Researcher: What surface does the nanobody cover on this target, a YwqK family antitoxin from a Gemmatimonadota bacterium?
The target sequence is MTRILSLIGVVLVVGCGGPEPRDMETLQDPEPRDMGTLRGVDGLYLNPEEGQPYSGPVFGENNGKRMTGYLRDGKWDGPFESYHENGQLRRRGTYKDGVEDGPVEEYYDNGQVYEKGTYKDGEPCGEWFEGRTVTYDPC
The starting nanobody is QVQLQESGGGLVQPGGSLRLSCAASGSIRNTLAMGWYRQAPGKQRELVAAIYFAGKLKYADSVKGRFTISRDNAKNTVYLQMNSLKPEDTAVYYCTAILAIDLPRYWGQGTQVTVSS

The predicted pose of the binder on its target:
Amino acid sequence: MTRILSLIGVVLVVGCGGPEPRDMETLQDPEPRDMGTLRGVDGLYLNPEEGQPYSGPVFGENNGKRMTGYLRDGKWDGPFESYHENGQLRRRGTYKDGVEDGPVEEYYDNGQVYEKGTYKDGEPCGEWFEGRTVTYDPC
Amino acid sequence: QVQLQESGGGLVQPGGSLRLSCAASGSIRNTLAMGWYRQAPGKQRELVAAIYFAGKLKYADSVKGRFTISRDNAKNTVYLQMNSLKPEDTAVYYCTAILAIDLPRYWGQGTQVTVSS
């Protein structure tokens, strides 16, 4: 019985046998791209070869701290995370079409909350913690 | 170390104009956004205008048609042209910037704008 597993919007059935076809599997998510290999210009991230906006998962390291995120048409779009040097979560949030949108959390390297709240279309909204509780307009 | 330097505030009569400037300096690779917030005594800090460098502009409803945010492509600098100023625009104006996706928003020291007859 052979099944075709779908990529986005298409159903494909993949028959399994033997150990070696795994290296040729096309159904895995793309490997994250190192951001150091992209060209940053005016808030966009471009392929250096042809200047096309990059789309896909990325990773980076800044001052010894790792981060991951997603780009779509060269703009931040999707979840991002960054980590302290000790491996614990430092900051987590979401971008939509290059603008911060959704919950955001930031932590000290001991796991205590530094900042927590919500963005809507780039503006803080609702209840926030910034060392104290602050209330903005409703989301 | 990144710093934001505001300038251009002052005292102006109702109906007058001012132009604020804000320059970001330090190790900056790919600025995502810069903008202006303001805070009047006894009020919460509120958005005035923001420019997302990948193409989106935002204005508070209270300033639409009177204020214009713009940027200098050769520098990490934004301007706020403020026309038809009203006493209600009196506040400390703070420059802000998003200089990396995983860093908190940076804030300037603020510049006072006073609209008084």
């Amino acid at each position: 019985m052979t099944r075709i597993l779908s990529l986005i919007g298409v159903v494909l059935v993949v028959g399994c046998g033997g150990p070696e076809p795994r290296d040729m599997e096309t159904l895995q998510d793309p490997e994250p791209r190192d951001m150091g290999t992209l060209r940053g210009v005016d808030g966009l991230y471009l392929n250096p070869e042809e200047g096309q906006p990059y789309s896909g998962p990325v990773f980076g390291e800044n001052n010894g701290k790792r981060m991951t995120g997603y780009l779509r048409d060269g703009k931040w779009d999707g979840p991002f995370e960054s980590y302290h040097e000790n491996g614990q979560l430092r900051r987590r949030g979401t971008y939509k079409d290059g603008v911060e949108d959704g919950p955001v959390e930031e932590y000290y390297d001991n796991g205590q909350v530094y900042e927590k709240g919500t963005y809507k279309d780039g503006e803080p909204c609702g209840e926030w913690f910034e060392g104290r509780t602050v209330t903005y307009d409703p989301c | 170390q990144v710093q934001l330097q505001e300038s251009g505030g002052g005292l102006v009569q109702p109906g007058g104009s001012l132009r604020l400037s804000c320059a970001a300096s330090g190790s900056i690779r790919n600025t995502l956004a810069m903008g202006w917030y303001r805070q009047a005594p006894g009020k919460q800090r509120e958005l005035v205008a923001a420019i997302y460098f990948a193409g989106k502009l935002k204005y508070a409803d209270s300033v639409k048609g009177r204020f214009t945010i713009s940027r200098d492509n050769a520098k990490n600098t934004v301007y706020l042209q403020m026309n038809s100023l009203k006493p209600e625009d009196t506040a400390v104006y703070y420059c802000t910037a998003i200089l990396a996706i995983d860093l908190p928003r940076y804030w300037g020291q603020g510049t006072q704008v006073t609209v008084s007859s």

Modeller: It covers strands and loops, including the target's Gly40 to Tyr45 stretch, aromatic Trp76, Phe80 and Tyr95, and acidic Asp121 and Glu123. Numbering is sequential along each chain, not an antibody scheme. All structures and binding effects here are computed from modelled interfaces, not measured.

Researcher: What do L103F and P104H do in the binder's CDR3?

Modeller: Predicted binding is stronger, and this design becomes the parent sequence. Both old residues barely reach the target. In a shifted pose, Phe103 nestles against the target's Met67, Trp76, Phe80 and Tyr95, while His104 hydrogen-bonds to its Arg90 and Glu106. Each ring suits its surroundings, one hydrophobic and one polar, so either could contribute.

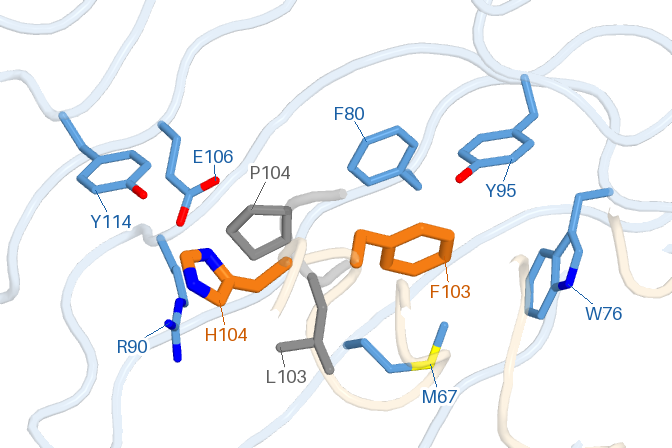
L103F and P104H near Trp76, Phe80, Arg90 and Glu106, with old side chains gray, new ones orange and target residues blue. Dashes in these pictures mark polar contacts in a single prediction; the text follows the consensus of the predictions, so the two can differ.

Researcher: What about I98P, D102S and F103M, all in CDR3?

Modeller: Predicted binding is much weaker, with no reliable pose. Asp102's salt bridge to the target's Arg90 needs a charge serine lacks, methionine has no ring, and proline restricts the backbone. Any could be responsible.

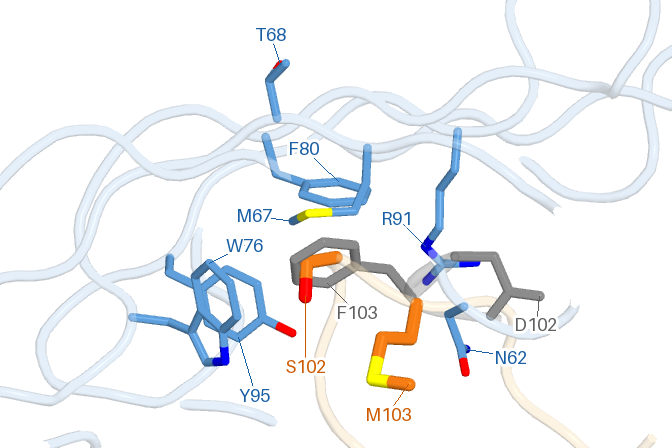
F103M and D102S with target Met67, Trp76, Phe80 and Tyr95.

Researcher: And F53W in CDR2, with F103Y?

Modeller: This design has far weaker predicted binding and no trustworthy pose. In the parent sequence, Phe53 lies on the target's Gly40, Gly43, Leu44 and Tyr45. A bigger ring there, or a hydroxyl in Phe103's hydrophobic site, may fit poorly.

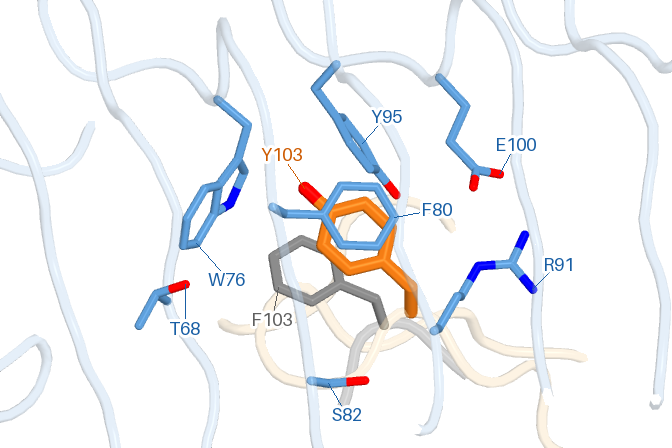
F103Y laid onto the parent sequence's pose, near target Trp76, Phe80 and Tyr95.

Researcher: How do F53D and D102Y fare?

Modeller: Binding is predicted to be much weaker. Asp53 keeps only the target's Gly43 from the ring's former contacts. Tyr102 hydrogen-bonds to target Asn62 but gives up the Arg90 salt bridge, apparently a poor exchange.

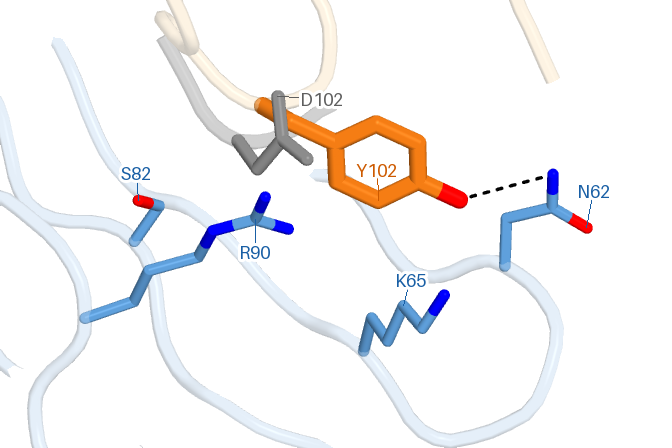
D102Y with target Asn62, Lys65, Ser82 and Arg90.

Researcher: What of F53I with Y106F in CDR3?

Modeller: Predicted binding is weaker. Ile53 also retains only the target's Gly43, so hydrophobicity alone seems not to replace the ring. Tyr106 is peripheral, and Phe106 makes no lasting contact.

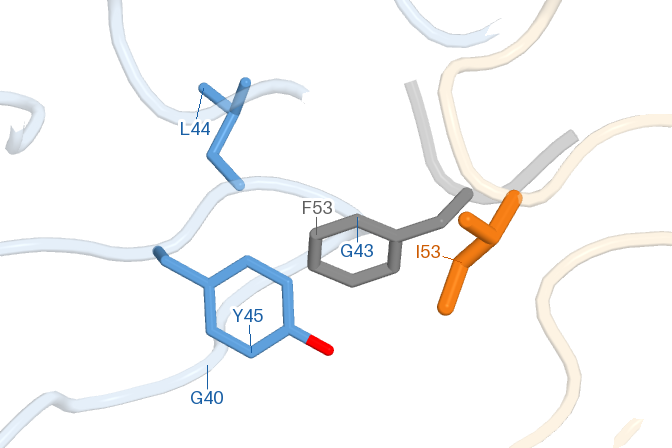
F53I beside target Gly40, Gly43, Leu44 and Tyr45.

Researcher: Suppose we combine Y52N in CDR2 with D102S and Y106E?

Modeller: That gives much weaker predicted binding. The pose moves, Asn52 loses tyrosine's packing on the target's Val99, and Ser102 touches target Arg90 without pairing with its charge. Glu106 finds no steady partner.

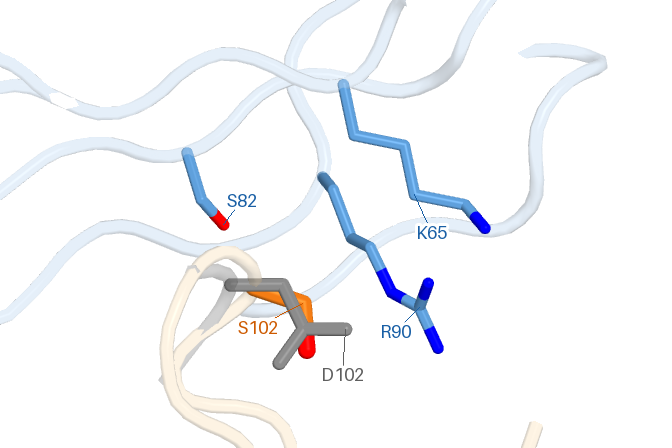
D102S near target Lys65, Ser82 and Arg90.

Researcher: What happens with R29K in CDR1, Y52E and F103R?

Modeller: Predicted binding becomes far weaker. Lys29 loses arginine's hydrogen bonds to the target backbone at Met35 and Leu38, and Glu52 leaves target Val99. Arg103 stays in the aromatic site but loses Trp76, and placing a charge there is probably costly.

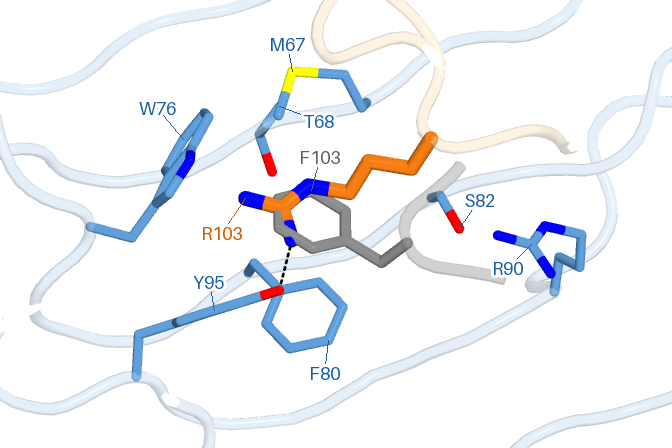
F103R among target Met67, Trp76, Phe80 and Tyr95.

Researcher: And L32N in CDR1, with F53P and I101H?

Modeller: Predicted binding is stronger, making this the parent sequence. Where leucine only packs, Asn32 hydrogen-bonds to the target's Tyr45 and Trp76. Pro53 trades the ring's footprint for target Gly43, Lys75 and Gly98, and may stiffen CDR2. His101 gives up isoleucine's packing on target Gly60 to Asn62, so the gain more likely comes from the other two.

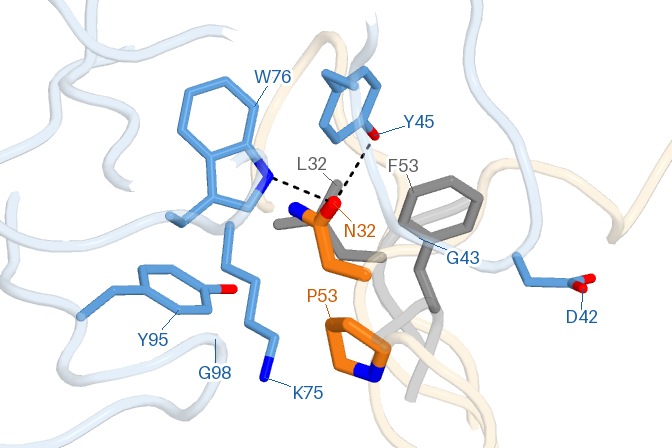
F53P and L32N with target Gly43, Tyr45, Lys75, Trp76 and Gly98.

Researcher: What do N32S and Y52Q do?

Modeller: They leave predicted binding much weaker. Ser32 loses asparagine's bonds to the target's Tyr45 and Trp76, perhaps because it is too short. Gln52 still touches target Val99, though its amide is a less natural partner for valine.

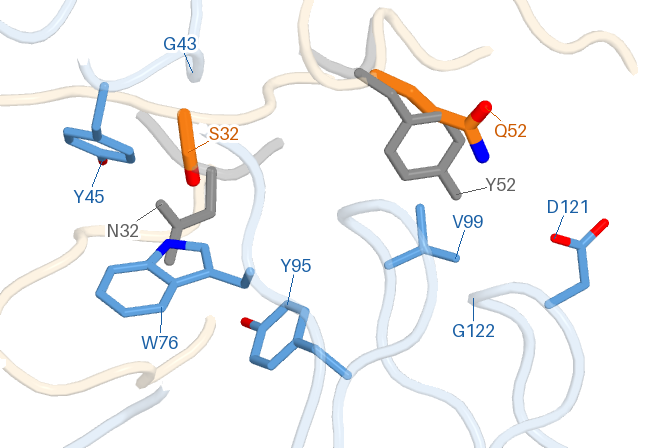
N32S and Y52Q with target Tyr45, Trp76 and Val99.

Researcher: How about P53I and F103G?

Modeller: Much weaker binding is predicted. Ile53 still reaches the target's Gly43 and Gly98. Gly103 keeps the backbone bond to target Arg91 but loses all the ring's packing, the likelier cause.

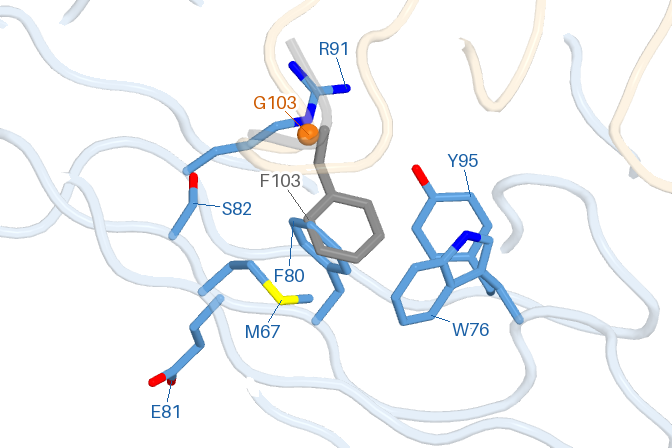
F103G with target Met67, Trp76, Phe80 and Tyr95.

Researcher: What about R29K with Y52D?

Modeller: Predicted binding is far weaker. Arg29 only grazes the target in this parent sequence, so suspicion falls on Asp52. It loses the target's Val99 and puts negative charge near an acidic region.

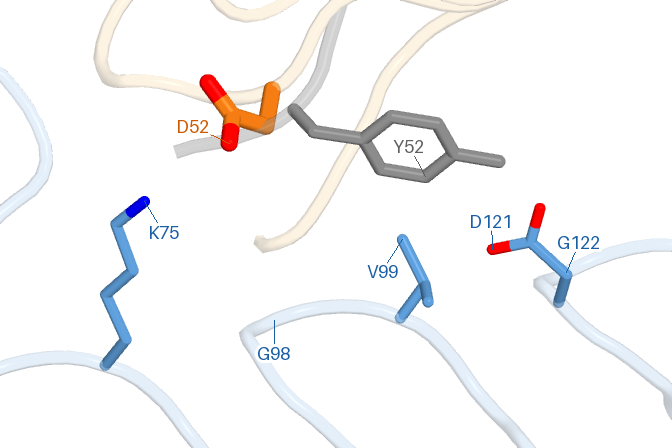
Y52D near target Val99 and Asp121.

Researcher: And Y52D with D102N?

Modeller: Here predicted binding is much weaker, and no dependable pose emerges. Besides replacing the ring that rests on the target's Val99, this design removes the charge that pairs with its Arg90.

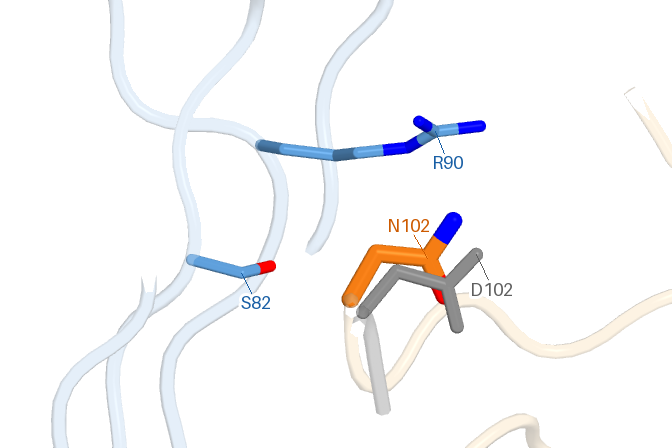
D102N beside target Ser82 and Arg90.

Researcher: What comes of Y52L with A100M in CDR3?

Modeller: Predicted binding is stronger, and both substitutions enter the parent sequence. Leu52 keeps the contact with the target's Val99. Alanine hardly reaches the target, whereas long, flexible Met100 lies along its Gly40, Val41, Gly43, Leu44 and Tyr45, plausibly driving the gain. The binder's Arg29 gains a salt bridge to target Asp42, and Asn32 swaps its Trp76 bond for one to target Gly98's backbone.

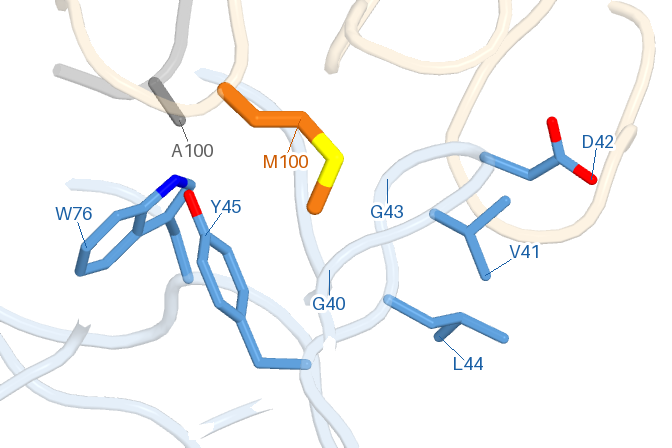
A100M along target Gly40 to Tyr45.

Researcher: How do N30S in CDR1, M100V and H101K fare?

Modeller: Their predicted binding is much weaker. Shorter Val100 touches only the target's Tyr45 and Trp76, and Lys101 loses the hydrogen bond histidine now makes to target Asn62. Asn30 has little contact to lose.

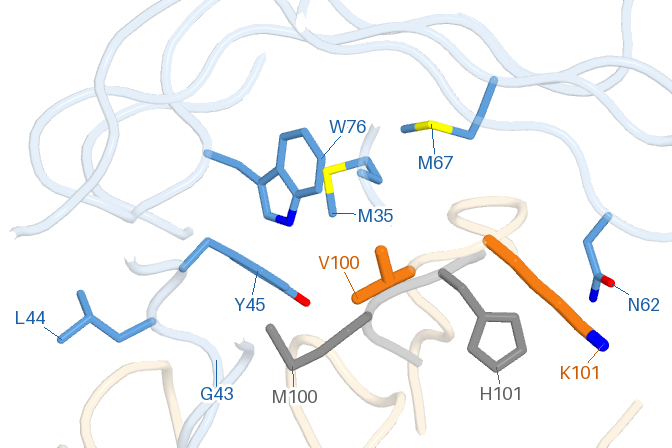
M100V and H101K with target Tyr45, Asn62 and Trp76.

Researcher: And R29K with F103V?

Modeller: Binding is predicted to be far weaker. Lys29 keeps the charge but loses arginine's hold on the target's Val41 and Asp42. Val103 touches the same four hydrophobic residues as phenylalanine, though presumably over less area.

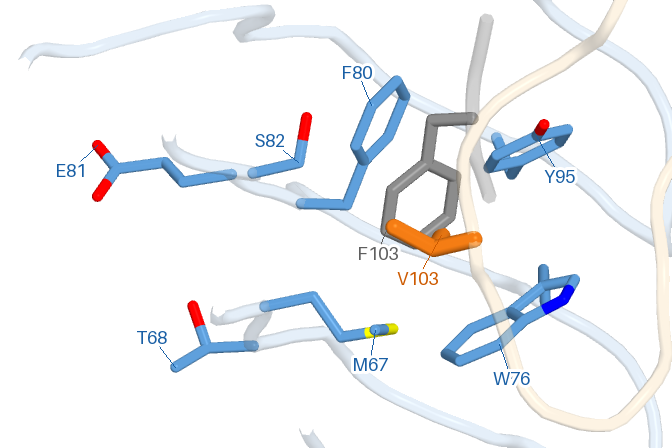
F103V with target Met67, Trp76, Phe80 and Tyr95.

Researcher: What about R29L, H101L and Y106W?

Modeller: Predicted binding is much weaker. Leucines cannot supply Arg29's salt bridge to the target's Asp42 or His101's hydrogen bond to its Asn62. Leu101 meets target Met35 instead, and Trp106 stays peripheral.

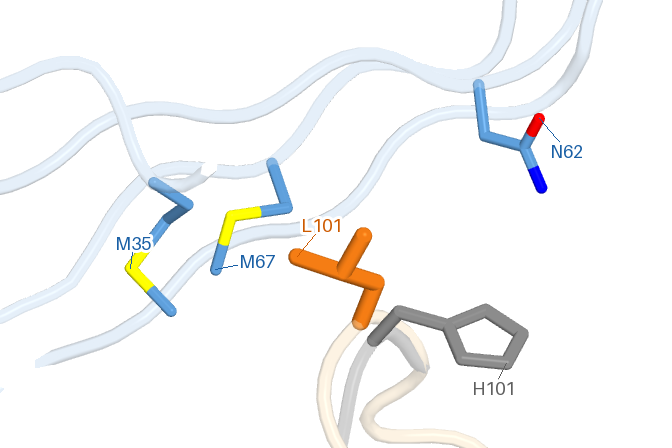
H101L near target Met35, Asn62 and Met67.

Researcher: What do T31P in CDR1 and I98L do?

Modeller: They make predicted binding far weaker. Thr31's backbone bond to the target's Gly43 disappears, possibly because proline lacks a backbone NH or reshapes the loop. The binder's Arg29 also loses target Asp42. Leu98's added packing on target Tyr95 does not compensate.

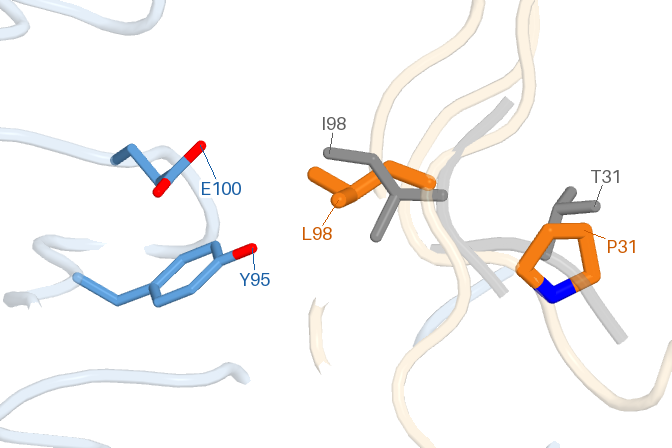
I98L and T31P, with target Tyr95 and Glu100.

Researcher: And N32H with H101Y?

Modeller: Predicted binding is weaker. His32 bonds to the target backbone at Gly43 instead of Gly98, and Tyr101 leaves target Asn62 for Met35 and Tyr45. The binder's Arg29 loses its salt bridge, which may outweigh the new packing.

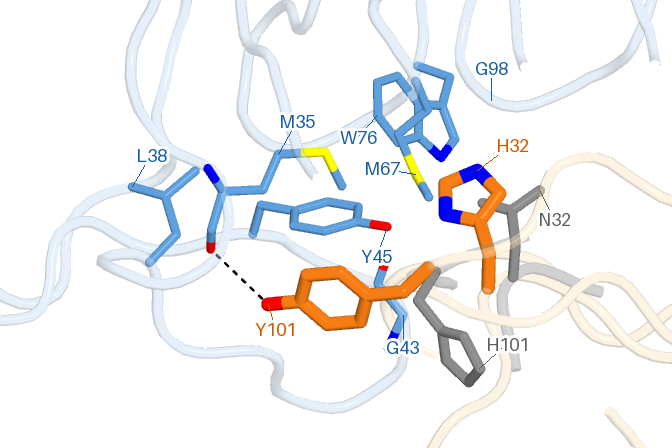
N32H and H101Y with target Met35, Gly43, Tyr45 and Trp76.

Researcher: Which design is best overall?

Modeller: The one carrying L32N, Y52L, F53P, A100M, H104 from P104H, I101H and L103F. Its predicted binding is much stronger than the starting nanobody's, and its modelled interface is confident.
Its sequence is QVQLQESGGGLVQPGGSLRLSCAASGSIRNTNAMGWYRQAPGKQRELVAAILPAGKLKYADSVKGRFTISRDNAKNTVYLQMNSLKPEDTAVYYCTAILMHDFHRYWGQGTQVTVSS

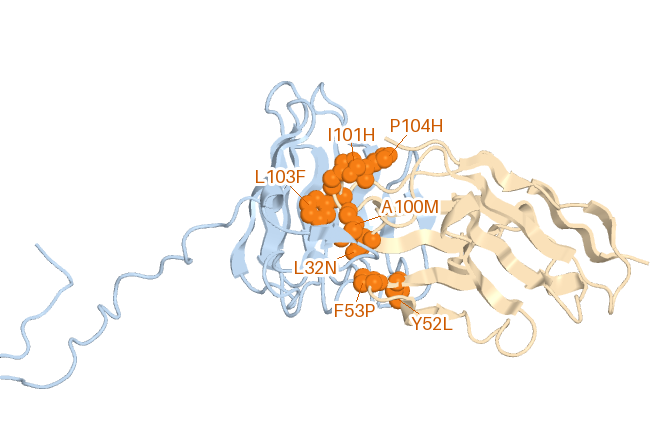
The final complex, with the target pale blue, the binder pale orange and side chains that differ from the start as orange spheres.

Researcher: What does this target want from a binder?

Modeller: Substitutions always come in groups here, so single-position preferences are inferences. The predictions favor phenylalanine at binder position 103 against the target's aromatic cluster, a long hydrophobic side chain at 100 along its Gly40 to Tyr45 stretch, and leucine or tyrosine at 52 on its Val99. Proline suits 53.

For polar contacts, they favor Arg29 against the target's Asp42, Asp102 against its Arg90, His104 against its Glu106, His101 against its Asn62, and Thr31 and Asn32 bonding to its backbone. The binder's unchanged Lys58 and Arg71 pair with target acids too.

The things to avoid are acids or amides at 52, a neutral residue at 102, proline at 31, a shorter side chain at 100, and replacing Arg29 or Phe103, even with close relatives.